# Designing a minibinder for a Vibrio STAS domain

This site mixes oily side chains, which favor burial, with charged and polar groups that need new partners once water is pushed aside. A binder has to satisfy both at once. The target is a STAS domain-containing protein from Vibrio, and the binder is an 84-residue miniprotein. All structures and binding outcomes here are computed, not measured.

Target sequence: MDIKVYLLPQELTIYEVNEVHQDLLDLIETNELIQLDASQVEELDTAGFQLLIWFSKYSQEVNSIPPLCRSGHVVLEYVRTLNVQNQRLLIGQESVSSAYEY

Starting binder: MEELYRALRESIREQPRVTRRKVTLPRNGGRIGRRRQELLLGRHVLNYLEEQGIPPEDYAIRLDVEPDKNGNWVITLIVGPLAQ

The predicted pose of the binder on its target:
Amino acid sequence: MDIKVYLLPQELTIYEVNEVHQDLLDLIETNELIQLDASQVEELDTAGFQLLIWFSKYSQEVNSIPPLCRSGHVVLEYVRTLNVQNQRLLIGQESVSSAYEY
Amino acid sequence: MEELYRALRESIREQPRVTRRKVTLPRNGGRIGRRRQELLLGRHVLNYLEEQGIPPEDYAIRLDVEPDKNGNWVITLIVGPLAQ
């Protein structure tokens, strides 16, 4: 069973989150297993991070898979700034290192 | 920080209309750059919503942080609906 990788845009901000949200909802409605690739994200704001938290909760609660197959320095900076619960939710213990299995 | 939280509450009251509001905060000696300040403010805002029992998933939030010439941060708070 293959996991579909959704490549996040270079800018994931308040101006992009609604389109990305709809794209992810469309994939969820077709019962796709999805992981996000955040390796190209260069700009992230609070809205972008809120989207990532939403998807992370969905992915772990519904499919029990890591929400990200790849992270990036921008996303990791945001995760480090937030509380420990959000860090565990978004990246898990080893999901960043495992991204190279892809 | 109370000024930012008040601005946030006022912006939420105006939903679903997208709002832009400016708030000025002290810069705390300049050791933290613009990007780190933005990240910390994002954390504070999200924690504030949780403490108030306001569902954070209903609101898309952006914080643009710029220094001013008086040694303060000028924050542009943008709040809009988060797509369902």

Each round makes changes to the binder and compares it with the baseline, the best design so far.

## Helix 2 and the loops

Round 1. Any predicted binding penalty from E38→R/L39→K?

Result: Yes, a large one. In helix 2, E38 only grazes the target, while L39 rests against the target's E77, Y78 and T81. The variant cannot be placed reliably. Charging a packed leucine position may be costly, though either change could be responsible.

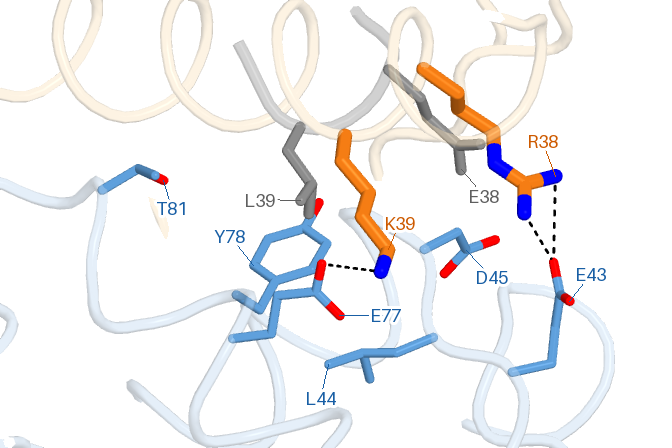
E38→R/L39→K near the target's D45, E77, Y78 and T81, with old side chains gray, new ones orange and target residues blue. In every panel, a dashed line is a polar contact in that particular model; some don't hold up in repeat predictions, and the text doesn't count them.

Round 2. Does R43→E/L49→M weaken or strengthen the modelled grip?

Result: It strengthens it, and this becomes the baseline. Helix residue 43 still touches the target's L82, but its hydrogen bond moves from the target's T81 backbone to that of N83. Residue 49 makes no lasting contact either way. Binder R35 and P81 gain hydrogen bonds to the target's L44 and N18, while contacts with its E77 are lost. Neither change can be credited alone.

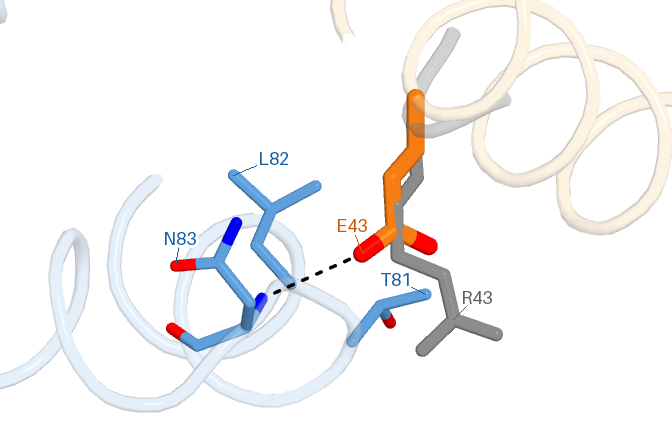
R43→E beside the target's T81, L82 and N83.

Round 3. Would P56→Y/A83→S be expected to raise or lower binding?

Result: Lower it, most likely. Both are loop positions. Y56 keeps proline's backbone hydrogen bond to the target's Q50, but S83 loses alanine's backbone bonds to the target's N18 and H21. Since those involve the main chain, the loop may have shifted.

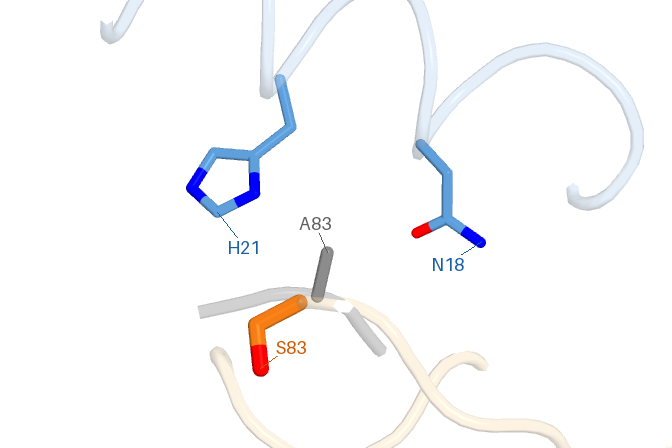
A83→S beside the target's N18 and H21.

Round 4. Would L46→I/L82→Q give me a better binder?

Result: No, a worse one is predicted. Helix residue L46 lies against the target's T46, F49 and Q50, and isoleucine, which branches closer to the backbone, misses F49. In the binder's tail, Q82 gives up leucine's contact with the target's V17. Both changes reduce hydrophobic packing, a plausible cause.

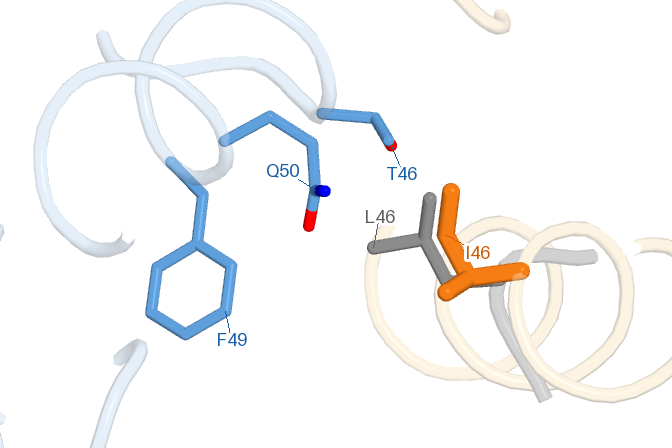
L46→I against the target's T46, F49 and Q50.

## Helix 2 and strand 2

Round 5. Is there a computed binding penalty for R35→M/A60→M?

Result: Yes, a heavy one, and the binder's position becomes uncertain. Methionine cannot replace the hydrogen bond from helix residue R35 to the target's L44 backbone. On strand 2, it may also be too long for the space A60 occupies beside the target's I14.

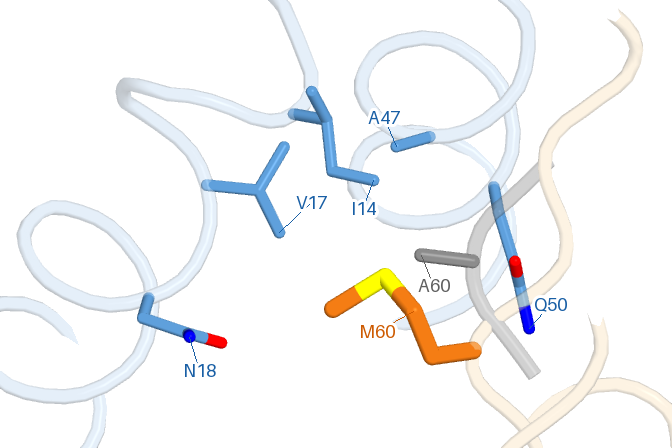
A60→M near the target's I14, V17, A47 and Q50.

Round 6. Does E43→R/E50→V loosen or tighten the predicted hold?

Result: It tightens it greatly, and both changes enter the baseline. The restored R43 again hydrogen-bonds to the target's T81 backbone. Helix residue 50 has no stable contact before or after, yet binder loop residue E57 now lies against the target's I53, W54 and K57. Valine may act indirectly, by altering how the binder settles. The gain comes despite binder R62 losing its salt bridge to the target's E43.

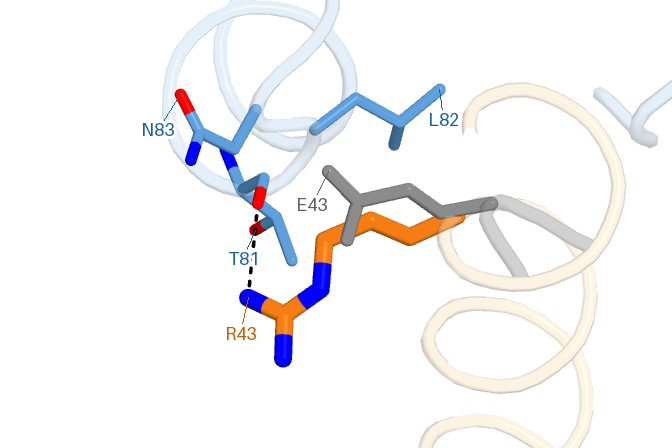
E43→R beside the target's T81, L82 and N83.

Round 7. Relative to the baseline, should R36→K/G42→Q raise or lower binding?

Result: Lower it sharply, by prediction. In helix 2, K36 loses arginine's faint touch on the target's E77 and T81. Q42 reaches much further than glycine, hydrogen-bonding to the target's T46 and Y78, but binder R43 loses its bond to T81. The added bulk may nudge the helix out of place.

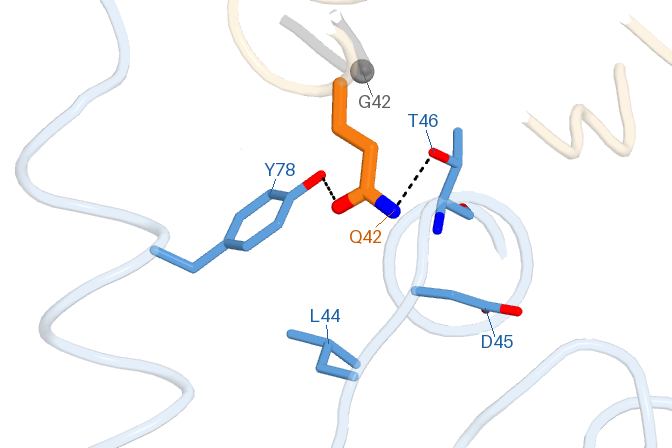
G42→Q among the target's D45, T46 and Y78.

Round 8. Would ordering R36→S/R62→E get me a better binder?

Result: No, a far worse one is expected, with no dependable docking. R36 is peripheral, but strand residue R62 lies against the target's I14 and Y15 and forms a salt bridge with its D45. Glutamate would put like charges together there.

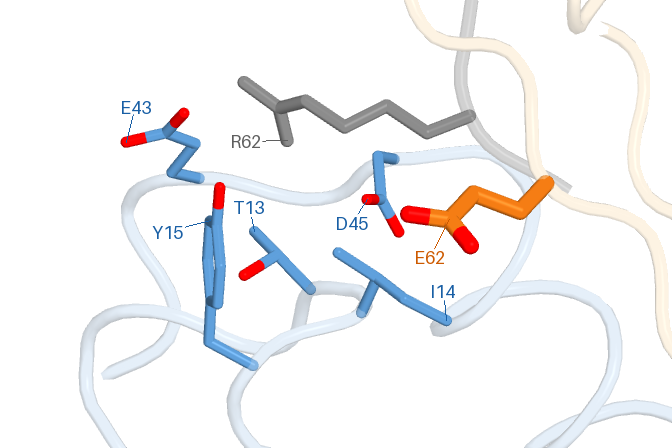
R62→E near the target's I14, Y15, E43 and D45.

## Strand 2 and the surrounding contacts

Round 9. Any modelled cost to binding from Y59→S/L82→W?

Result: Yes, a steep one. Strand residue 59 keeps its backbone bond to the target's Q50. In this baseline, binder L82 nestles among the target's V17, H21, L51 and W54, and tryptophan trades W54 for Q50. Binder R43, A60 and P81 also lose contacts, suggesting that the larger ring, or the loss of tyrosine, disturbs the wider fit.

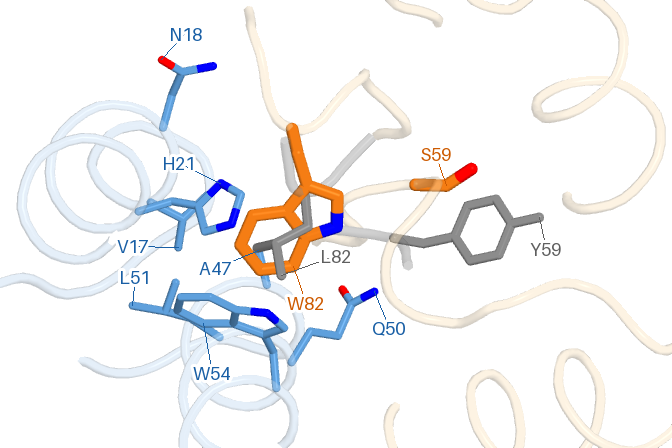
Y59→S/L82→W near the target's V17, H21, Q50, L51 and W54.

Round 10. Is L39→E/R62→S predicted to weaken or strengthen the grip?

Result: Weaken it, by a lot. E39 no longer holds the target's E77, Y78 and T81, perhaps because an acid is unwelcome beside E77. The short S62 loses the target's Y15 and D45 and merely brushes I14. New contacts from helix 2 do not compensate.

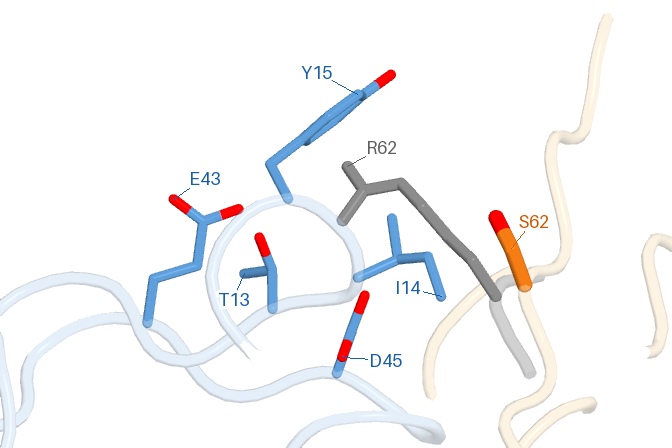
R62→S near the target's I14, Y15 and D45.

Round 11. Would I61→E/L82→I be expected to move binding up or down?

Result: Far down, and no trustworthy complex emerges. Strand residue I61 sits against the target's T46 and Q50, while its backbone hydrogen-bonds to A47 and Q50. Glutamate would probably bury a charge there, and isoleucine at 82 may fit the hydrophobic patch less well than leucine.

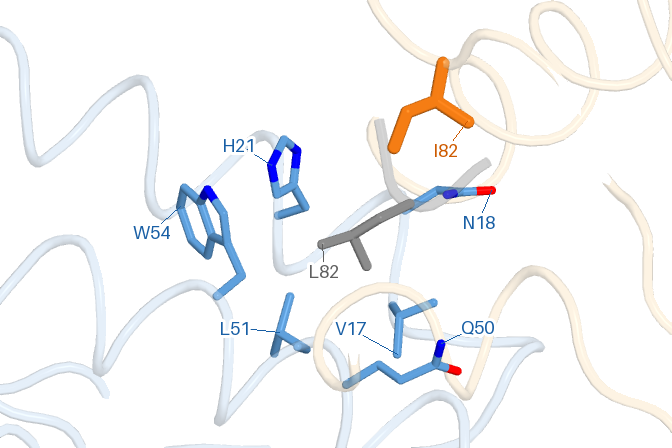
L82→I, overlaid on the baseline's pose, among the target's V17, H21, L51 and W54.

Round 12. Would Q37→A/P56→V make a better binder than I have now?

Result: No, a much worse one in the model. Helix residue 37 stays out of steady contact. V56 keeps the backbone bond to the target's Q50 and adds packing there, but the binder shifts, and its R43 loses the target's T81 and L82. Proline's rigidity may help set the loop's shape.

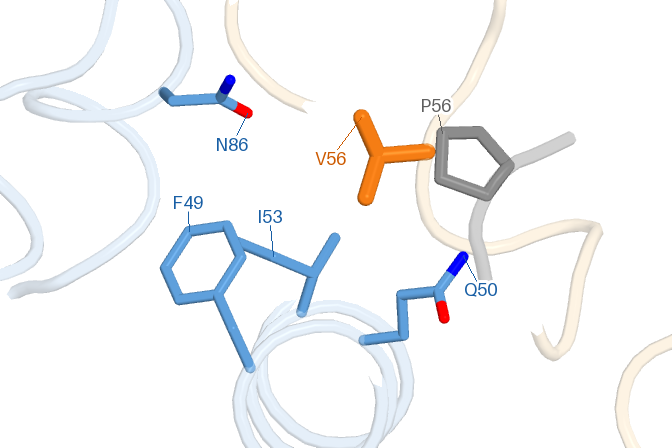
P56→V near the target's F49, Q50 and I53.

## The strand beside the target's A47 and Q50

Round 13. Any predicted penalty from A60→T/I61→Y?

Result: Yes, a severe one, leaving the binding mode unresolved. Binder A60 touches the target's A47, right beside I61's backbone bonds. Such bonds need a close approach, which two larger side chains may prevent.

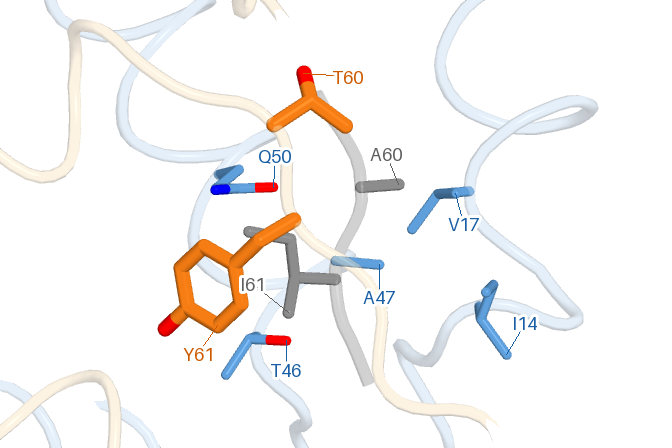
A60→T/I61→Y near the target's I14, T46, A47 and Q50.

Round 14. Does E57→L/R62→Q weaken or strengthen computed binding?

Result: It weakens it greatly, and the docking is unreliable. Binder E57 pairs with the target's K57, and R62 with its D45. Neutral replacements can form neither salt bridge, which may explain the drop even though leucine could suit the target's I53 and W54.

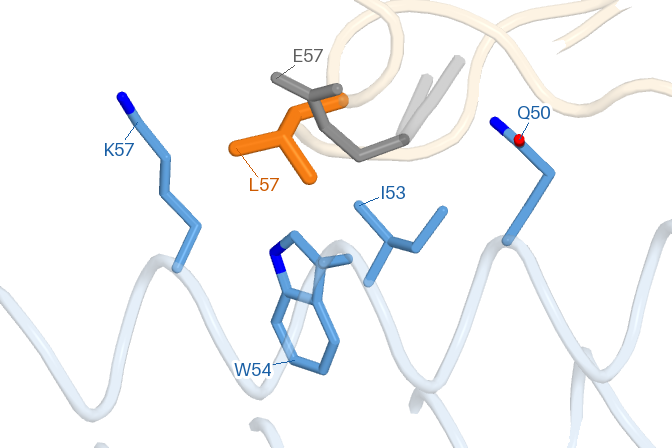
E57→L near the target's I53, W54 and K57.

Round 15. Should I expect L39→Q/I61→H to raise or lower binding?

Result: Lower it substantially, most likely. No clear placement is found. Both changes put polar groups where aliphatic ones fit, at the target's Y78 and T46 respectively. Neither adds a full charge, so hydrophobic fit itself may matter.

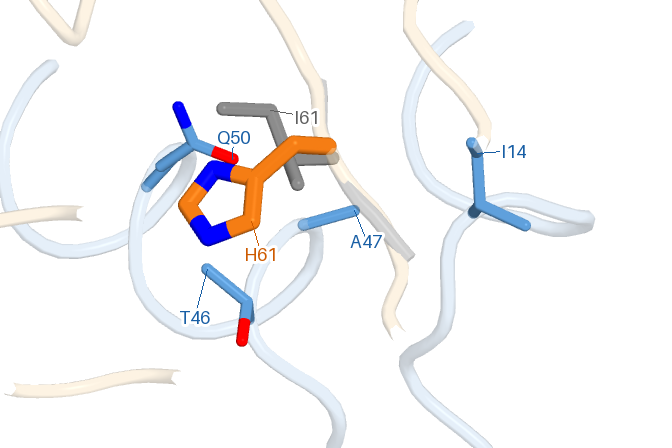
I61→H, overlaid on the baseline's pose, near the target's T46, A47 and Q50.

Round 16. Would choosing Y59→H/A60→L give me a better binder?

Result: No, the prediction is far worse. H59 retains the backbone bond to the target's Q50, and L60 touches its I14 and Q50 as well as A47. However, binder R43 and P81 lose hydrogen bonds, and R62 leaves the target's Y15. Extra bulk at 60 may wedge the partners apart.

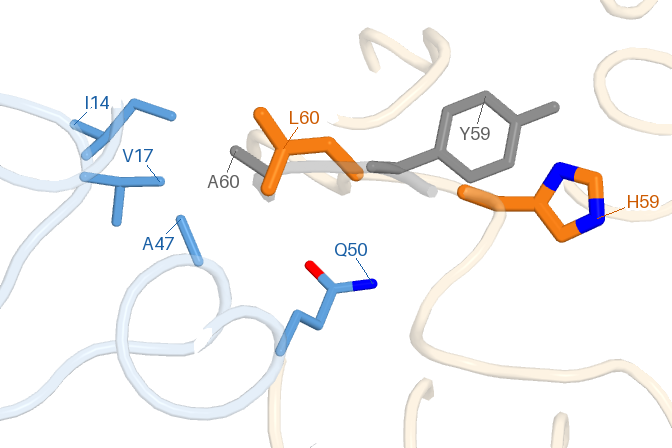
Y59→H/A60→L near the target's I14, A47 and Q50.

## What this target wants

The best design comes from round 6: MEELYRALRESIREQPRVTRRKVTLPRNGGRIGRRRQELLLGRHVLNYMVEQGIPPEDYAIRLDVEPDKNGNWVITLIVGPLAQ

Its predicted interface is confident, and its computed binding is far better than the start's. Because residue 43 returns to arginine, only L49→M/E50→V separates the two. Neither residue steadily touches the target, so their own contacts do not explain the gain.

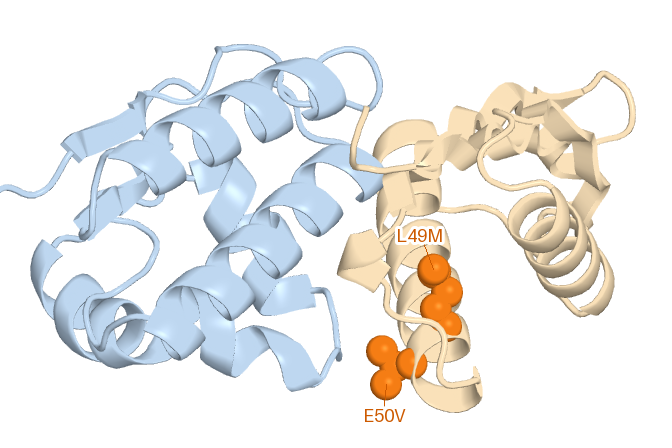
The whole final complex, with the target pale blue, the binder pale orange and side chains that differ from the start as orange spheres.

Changes always come in pairs, so single-position preferences are inferences. The predictions favor aliphatic side chains at the main packing sites: binder L39 against the target's Y78, L46 against F49, I61 against T46, and L82 among V17, L51 and W54. They favor a small residue at binder position 60, with backbone bonds from P56, Y59 and I61 to the target's Q50. Around these, they favor binder R43 bonding to the target's T81 backbone, E57 pairing with K57, and R62 with D45, along with M49 and V50.

They disfavor polar replacements at the packing sites, added bulk at binder positions 42 and 60, and losing the proline at 56 or the charges at 57 and 62. Extra local contacts are best avoided when they come at the expense of the wider fit.